Interviewer: The target is a cupin domain-containing protein from Bacillaceae, possibly a single domain of it: ERGIANPSIQTLKVLAKNLDIPTFMFFLEETNTSDLVVRKNERKKMIVDNLSYELLSPDFKGNLATVIMNVPPNTTSSEKLLAHKGEEIALILEGKIKIYLSEEEYILEKGDSVKIPTNLRHKWENTFNQNAVVLFSVTPPIF

The starting design is a 64-residue minibinder: NREKQLEFLEEFEENMVEQLEEMEEEEEEAEDEEESEELMEEFEEQIEYYFEFYIKMQKALLKQ

Predicted structure:
Amino acid sequence: ERGIANPSIQTLKVLAKNLDIPTFMFFLEETNTSDLVVRKNERKKMIVDNLSYELLSPDFKGNLATVIMNVPPNTTSSEKLLAHKGEEIALILEGKIKIYLSEEEYILEKGDSVKIPTNLRHKWENTFNQNAVVLFSVTPPIF
Amino acid sequence: NREKQLEFLEEFEENMVEQLEEMEEEEEEAEDEEESEELMEEFEEQIEYYFEFYIKMQKALLKQ
Repeated sequence: ERGIANPSIQTLKVLAKNLDIPTFMFFLEETNTSDLVVRKNERKKMIVDNLSYELLSPDFKGNLATVIMNVPPNTTSSEKLLAHKGEEIALILEGKIKIYLSEEEYILEKGDSVKIPTNLRHKWENTFNQNAVVLFSVTPPIF
Repeated sequence: NREKQLEFLEEFEENMVEQLEEMEEEEEEAEDEEESEELMEEFEEQIEYYFEFYIKMQKALLKQ
């Protein structure tokens, strides 16, 4: 049985007319578009075990988040391979970095990308002499 | 930079709680024991994933 406690479309139309606003405005969330822009110097940032993470999206709300991960030489993203809900796509922006995908490993270079399906065990490791920069987006936003 | 790290952690924490609550609800809505067990295993793996990073982030901020 569907709930009847919600206002009907007709009720919303009456409210819109009496408030001198179009009916469709009741279905739109107000967004200040300046809240959608993230400037480089305003990124939320975290540093853990020499890795740095910068959030390119305004927050982790919604269905998508994008993060830049800076991985210094001889640094790994985790001690063991981990899986999480959400699928992600990563792009190497600078340097070289190794990714472990389940039982396989791959070396990725600037310009290379990889898709990591939901629940696939993985980790990143920089075994090279240069800082690596990885951009990744994930949905749902579980990093 | 400490302020930006606190903001990052706050956003991470809010999302972590939301995602774990959604997974718990999915497990409670499982249709049989096999599905319930599979979802519980995914839930436990997700908790391990989050604690790998969340605890490290908290410790990093306390040292600053």

How does it sit on the target?

Designer: Every structure and outcome here is computed, and none rests on measured binding. The binder uses two helices. On the first, Phe8 lies among target Met46, Tyr53, Leu55 and Phe143, while glutamates pair with target Lys44, Lys61 and Lys85. On the second, Tyr49 rests against target Leu82, His84, Ile142 and Phe143. Each design is compared with the best so far, the reference.

Interviewer: Binder Gln46, on the second helix, touches target His84 and Ile142 and hydrogen-bonds to the Lys85 backbone. Does Gln46→Thr leave affinity intact?

Designer: Predicted affinity actually increases, and this becomes the reference. Threonine keeps those contacts, while binder Gln19, Glu42 and Glu45 gain contacts with target Pro141, Lys85 and Ala83, respectively. A salt bridge to target Asp49 is lost, but the shorter side chain probably lets its neighbours settle closer.

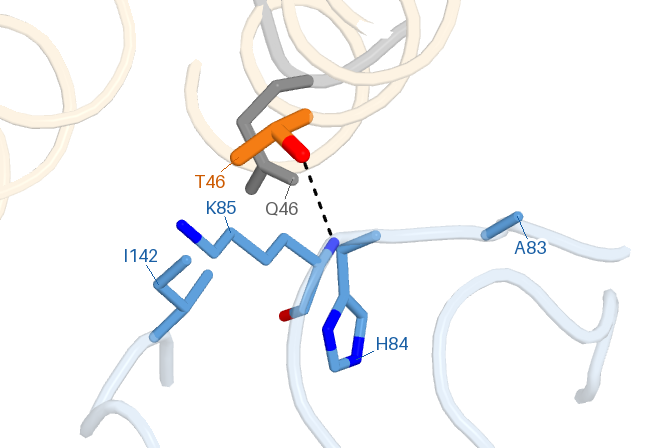
Gln46→Thr, with the old side chain gray, the new one orange, and target Ala83, His84, Lys85 and Ile142 blue. Each close-up shows one of several predicted models, with close polar atoms joined by dashes; only those that persist from model to model count as bonds in the text.

Interviewer: Binder Lys4, early in the first helix, hydrogen-bonds to the target's Asn41 backbone. Ala60, late in the second, only grazes target Met46 and Ile47. Which way does Lys4→Arg/Ala60→Leu shift affinity?

Designer: Downward, the prediction says. Arginine keeps the hydrogen bond and leucine adds no firm contact, while binder Leu61 loses target Met46. The bulkier leucine may disturb that helix end, though either substitution could be responsible.

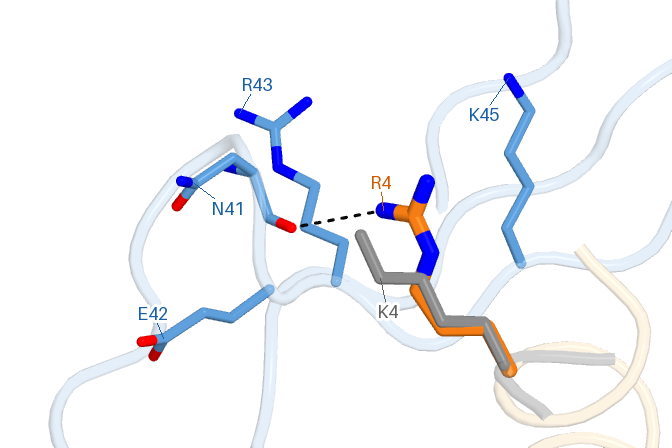
Lys4→Arg beside target Asn41, Glu42, Arg43 and Lys45.

Interviewer: Binder Glu7 lies against target Lys44, and binder Tyr49 supplements its packing with a hydrogen bond to the target's Phe143 backbone. Would Glu7→Trp/Tyr49→His disrupt binding?

Designer: Yes, modelled binding weakens. Tryptophan still meets Lys44, but histidine keeps only target His84 and Phe143, without the hydrogen bond. The smaller ring probably fills this site less well, although the pair doesn't isolate it.

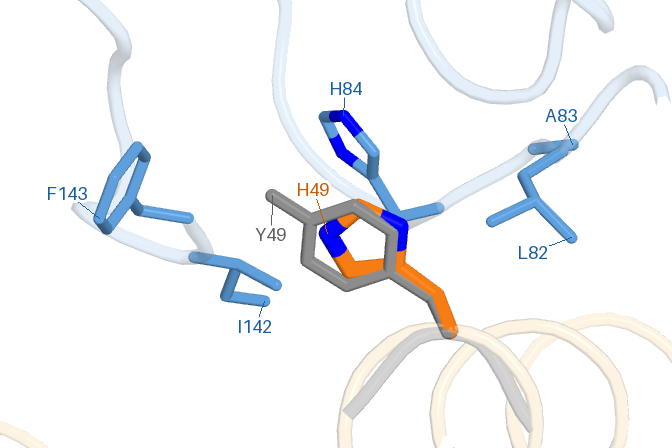
Tyr49→His among target Leu82, His84, Ile142 and Phe143.

Interviewer: A turn along from Glu7, binder Glu11 forms a salt bridge with target Lys44 and touches Phe60 and the like-charged Asp59. Should Glu7→Gln/Glu11→Arg go into affinity maturation?

Designer: No, it is predicted to undermine binding. Gln7 still touches Lys44, but Arg11 puts a positive charge beside that lysine, and binder Glu14 loses its bridge to target Lys61. Trading attraction for repulsion plausibly outweighs any relief near Asp59.

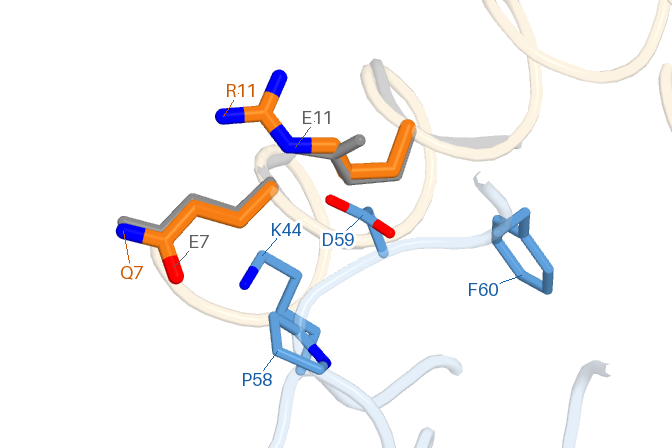
Glu7→Gln/Glu11→Arg near target Lys44, Asp59 and Phe60, with the old binder laid onto the new pose.

Interviewer: Binder Lys4 and Thr46 bond to the target backbone at Asn41 and Lys85. Does affinity survive Lys4→Leu/Thr46→Gln intact?

Designer: No, computed affinity drops. Leu4 exchanges Asn41 for target Lys44 and Lys45. Gln46 keeps its hydrogen bond but loses target Ile142, and binder Gln19 and Glu42 lose contacts too. That fits the idea that threonine allows closer seating, though leucine may contribute.

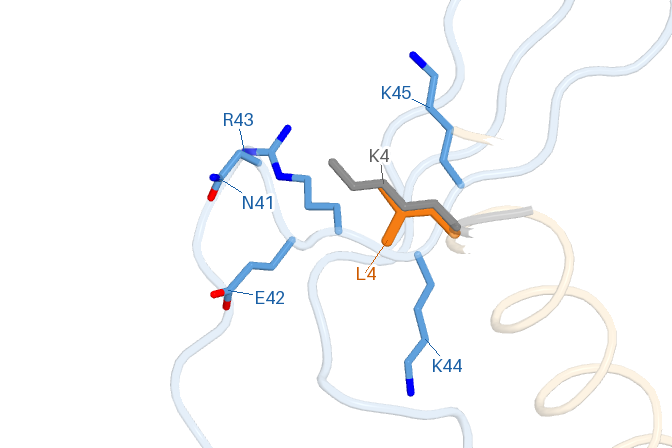
Lys4→Leu beside target Asn41, Lys44 and Lys45.

Interviewer: Take Glu7→Ala alone, where the binder leans on target Lys44. In which direction does affinity move?

Designer: Neither; predicted affinity is about the same, and the reference keeps Glu7. Alanine still touches Lys44, suggesting that the charge at this position adds little.

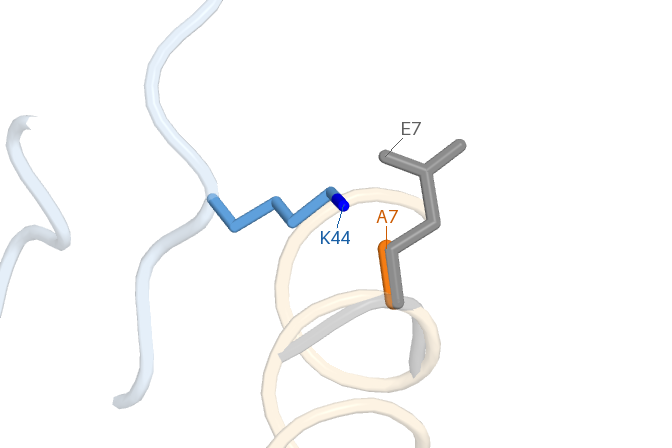
Glu7→Ala against target Lys44.

Interviewer: Binder Gln19 contacts target Pro141 and Ile142, while binder Glu52 just brushes target Ser78, Glu79 and Leu82. Would Gln19→Asn/Glu52→Gln disrupt binding?

Designer: Yes, severely in the prediction. Gln52 settles against Leu82, but Asn19 loses Pro141, and binder Thr46 and Tyr49 lose target His84 and Ile142, respectively. Asparagine may be too short here, though its effect can't be separated from the lost charge.

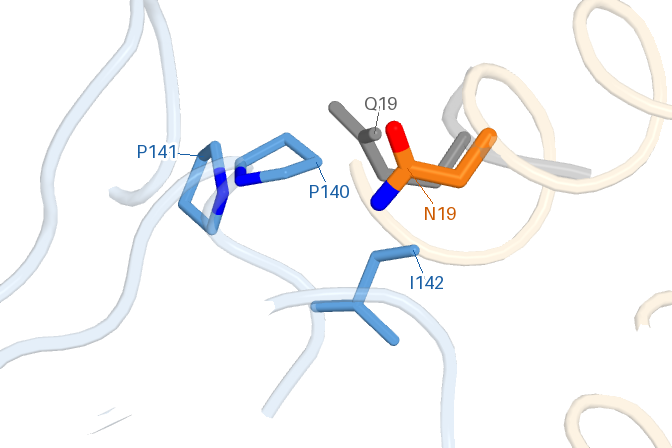
Gln19→Asn beside target Pro140, Pro141 and Ile142.

Interviewer: Binder Phe53, on the second helix, meets target Tyr53 and Phe143. Should Glu7→Lys/Phe53→Asp, which also changes the neighbour of target Lys44, be carried forward?

Designer: No, predicted binding is far worse. No reliable pose emerges, so I can't describe new contacts. Burying a carboxylate against aromatic rings is probably costly, and a lysine near Lys44 could add repulsion.

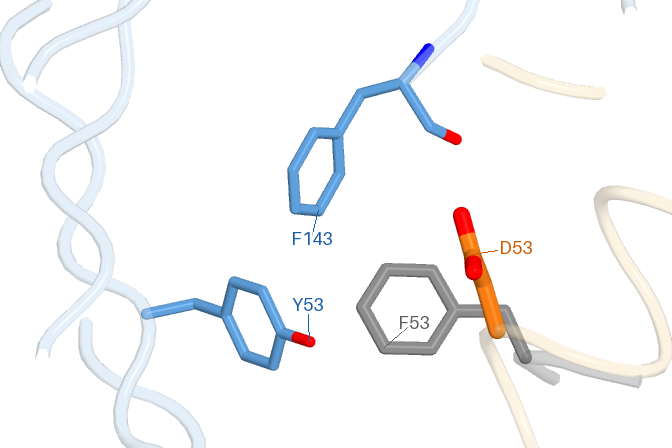
Phe53→Asp near target Tyr53 and Phe143, with the variant laid onto the earlier design's pose.

Interviewer: Binder Phe12 touches target Phe143, and binder Tyr50 touches target Ile142. Does Phe12→Tyr/Tyr50→Gln preserve affinity?

Designer: No, it is expected to fall. Tyr12 adds contact with target Phe60 and a hydrogen bond to the Phe143 backbone, and Gln50 retains Ile142. However, binder Phe8, Gln19 and Met23 each lose packing, which the new bond apparently doesn't repay.

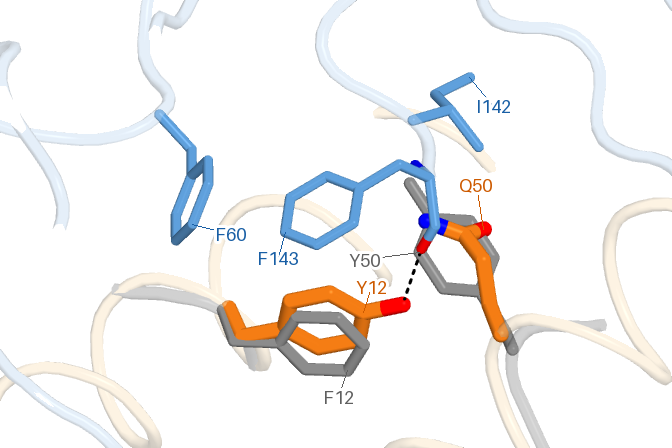
Phe12→Tyr/Tyr50→Gln near target Phe60, Ile142 and Phe143, with the old binder laid onto the new pose.

Interviewer: Binder Tyr49 spans two target loops, from Leu82 and His84 to Ile142 and Phe143. Predict how Tyr49→Glu shifts affinity.

Designer: Sharply downward in the prediction, with no trustworthy bound arrangement. This substitution stands alone, so the loss belongs to position 49. Glutamate presumably can't replace a broad ring on this largely nonpolar surface.

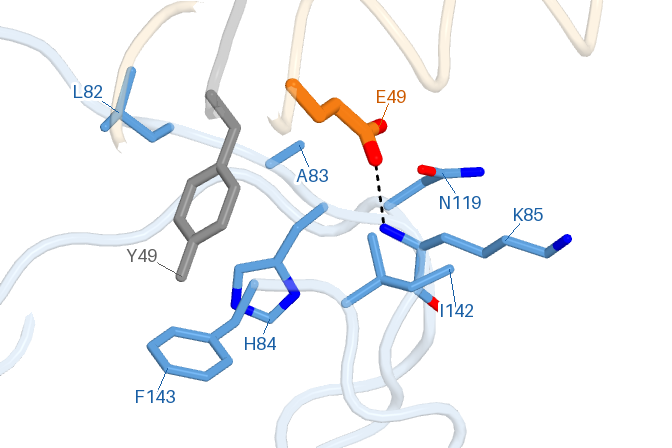
Tyr49→Glu with target Leu82, His84, Ile142 and Phe143.

Interviewer: Binder Glu45, on the second helix, rests on target Ala83. Would Glu45→Leu disrupt binding?

Designer: No, it enhances predicted binding and joins Thr46 in the reference. Leucine touches both Ala83 and target Asn119. Binder Glu42 gains a hydrogen bond to target Thr118, and binder Glu48 meets target Leu82. A nonpolar side chain likely suits alanine's methyl group better, and costs less to remove from water.

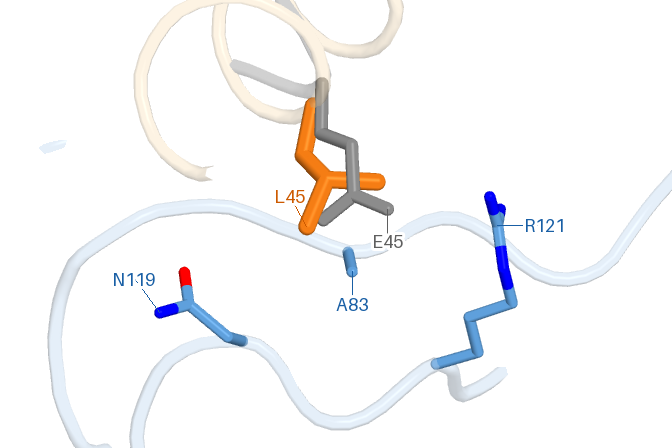
Glu45→Leu beside target Ala83, Asn119 and Arg121.

Interviewer: Binder Lys4 bonds to the target's Asn41 backbone, and binder Tyr50 leans on target Ile142. Does Lys4→Glu/Tyr50→Trp belong in a maturation round?

Designer: No, modelled binding suffers. Tryptophan keeps Ile142 and bonds to the target's Phe143 backbone, but Glu4 hardly reaches the target, and binder Glu52 loses a salt bridge to target Lys80. Those losses may outweigh the gain, with neither substitution singled out.

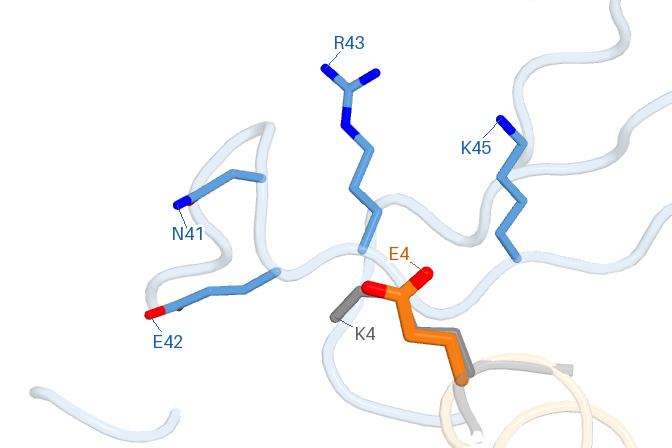
Lys4→Glu near target Asn41, Glu42, Arg43 and Lys45.

Interviewer: On the binder's second helix, Glu38 has no lasting target contact, while Phe53 meets target Tyr53 and Phe143. Does Glu38→Ala/Phe53→Met leave affinity intact?

Designer: Computed affinity in fact rises, so both enter the reference. Ala38 stays clear of the target and methionine keeps both aromatic partners. Binder Tyr50 and Glu52 gain packing against target Phe143 and Lys80, and binder Lys56 bonds to the target's Ser77 backbone. Flexible methionine may ease the fit, and alanine may stabilize the helix; their shares are unknown.

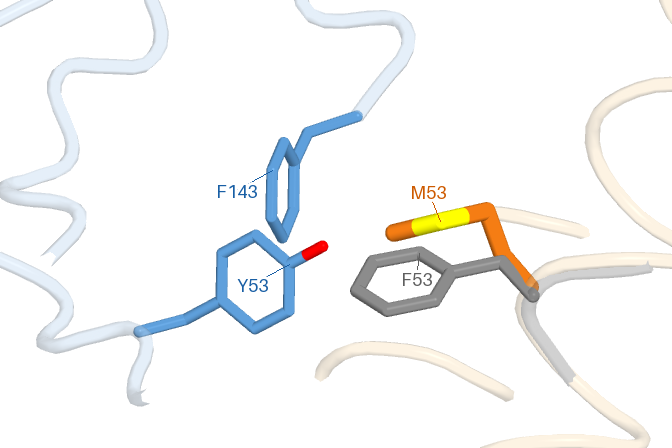
Phe53→Met against target Tyr53 and Phe143.

Interviewer: Binder Phe8 is surrounded by target Lys44, Lys45, Met46, Tyr53, Leu55 and Phe143. Where does Phe8→Tyr send affinity?

Designer: Downward, by prediction. The ring keeps most neighbours but exchanges Phe143 for target Phe60, and binder Tyr50 and Met53 lose Phe143 too. The pocket seems unable to take a hydroxyl without disturbing the surrounding packing.

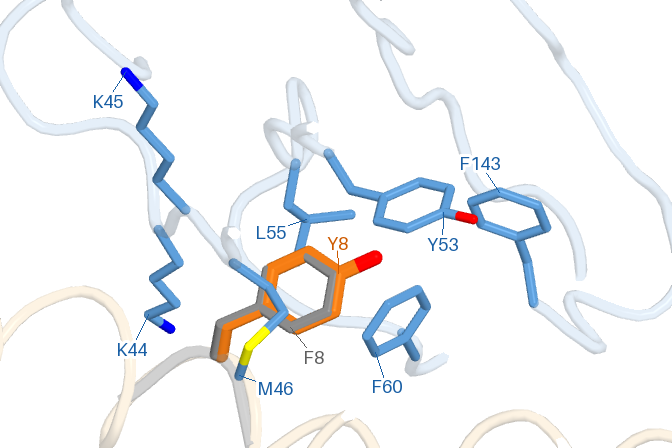
Phe8→Tyr among target Met46, Tyr53, Leu55, Phe60 and Phe143.

Interviewer: On the binder's first helix, Phe12 touches target Phe143 and Glu26 forms a salt bridge with target Lys85. Would Phe12→Met/Glu26→Lys impair binding?

Designer: Yes, binding is predicted to weaken. Methionine retains Phe143, but Lys26 now faces a like charge, and binder Gln19 and Leu61 lose contacts. Repulsion is a plausible cause, though losing the ring may also matter.

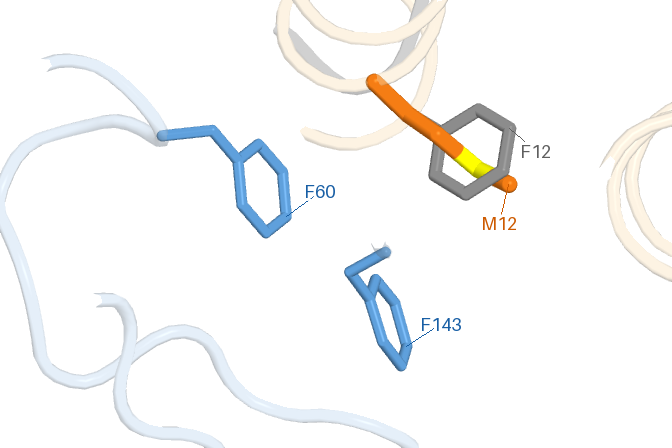
Phe12→Met beside target Phe60 and Phe143.

Interviewer: Binder Asn15 touches target Phe60 and hydrogen-bonds to the Pro141 backbone, while binder Ala60 now rests on target Val48. Should Asn15→Phe/Ala60→Glu go forward?

Designer: No, expected binding is far poorer. The pose shifts, with Phe15 touching Phe60 and Pro141 without the hydrogen bond, and Glu60 meeting target Ile47. Binder Glu11 loses its salt bridge, and Gln19 leaves target Pro141 and Ile142. Asparagine may help hold the helix in register, but either substitution could move it.

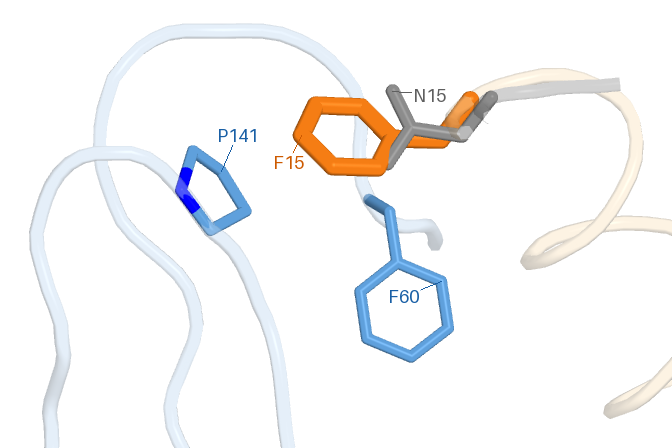
Asn15→Phe near target Phe60 and Pro141, with the old binder laid onto the new pose.

Interviewer: Binder Met23, on the first helix, lies against target Lys85. Does affinity hold up under Met23→Asp?

Designer: No, predicted affinity drops steeply. Aspartate forms a salt bridge with Lys85, but binder Glu42 loses its bond to target Thr118, and binder Thr46 loses target His84. With binder Glu26 already pairing with that lysine, methionine's nonpolar cover is probably worth more than another charge.

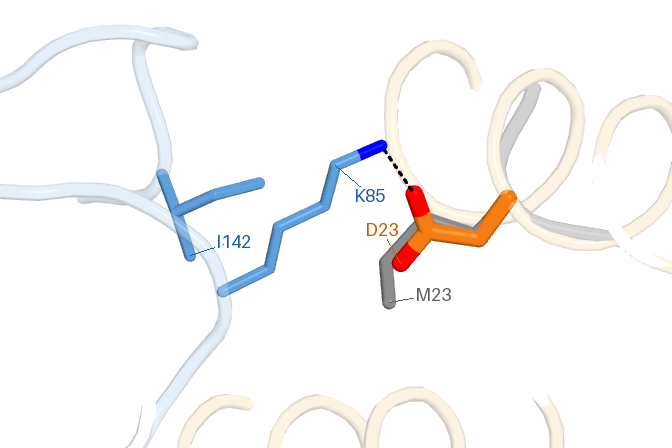
Met23→Asp beside target Lys85 and Ile142.

Interviewer: Binder Glu42, on the second helix, touches target Lys85 and Asn119 and hydrogen-bonds to Thr118 and Asn119. Which way does Glu42→Leu move affinity?

Designer: Modelled affinity falls. Leucine keeps the packing but can't make those bonds, and binder Leu45, Tyr50 and Glu52 each lose a contact. This spot appears to need a polar partner.

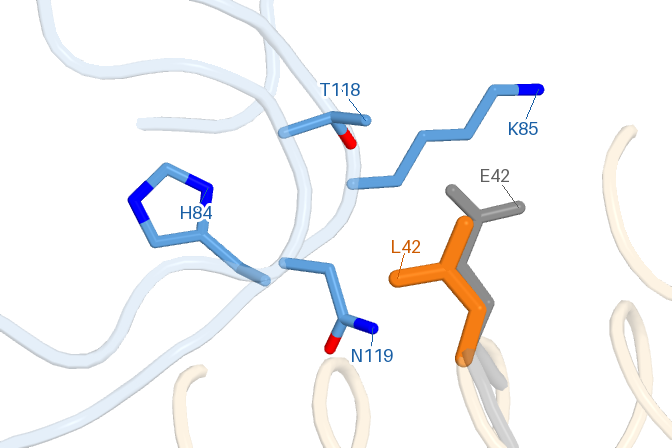
Glu42→Leu among target His84, Lys85, Thr118 and Asn119.

Interviewer: Which design comes out best overall?

Designer: The one carrying Glu38→Ala/Glu45→Leu/Gln46→Thr/Phe53→Met. It has a confidently modelled interface and is predicted to bind far better than the start: NREKQLEFLEEFEENMVEQLEEMEEEEEEAEDEEESEALMEEFELTIEYYFEMYIKMQKALLKQ

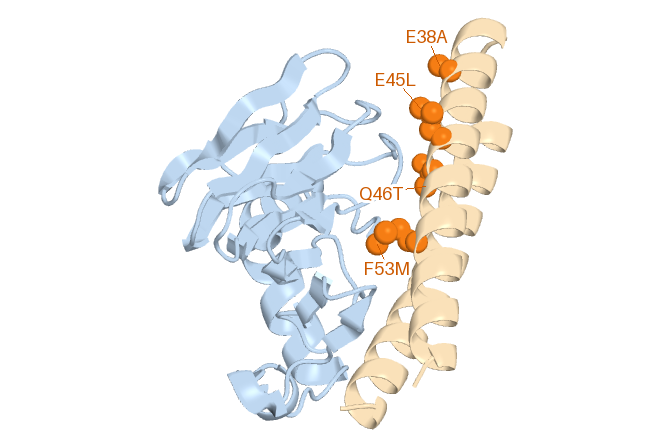
The final complex, with the target pale blue, the binder pale orange and side chains that differ from the start as orange spheres.

Interviewer: What does this target want from a binder?

Designer: The predictions favor a nonpolar core around target Met46, Tyr53, Ile142 and Phe143. On the binder, that means phenylalanine at 8, tyrosine at 49 and a hydrophobic residue at 53, where methionine does well alongside Ala38. Along the target loop from Ala83 to Lys85, they favor compact threonine at binder position 46, leucine at 45 and methionine at 23, with Glu42 hydrogen-bonding nearby.

Paired substitutions suggest, less firmly, keeping binder Glu11 and Glu26 opposite target lysines, and Asn15 and Gln19 beside target Pro141. Binder position 7 tolerates alanine.

The predictions disfavor acids at binder positions 23 and 49, and probably 53, along with a hydroxyl at 8 and, more tentatively, positive charges facing target Lys44 or Lys85. They also disfavor gaining a hydrogen bond or salt bridge at the expense of the contacts around it.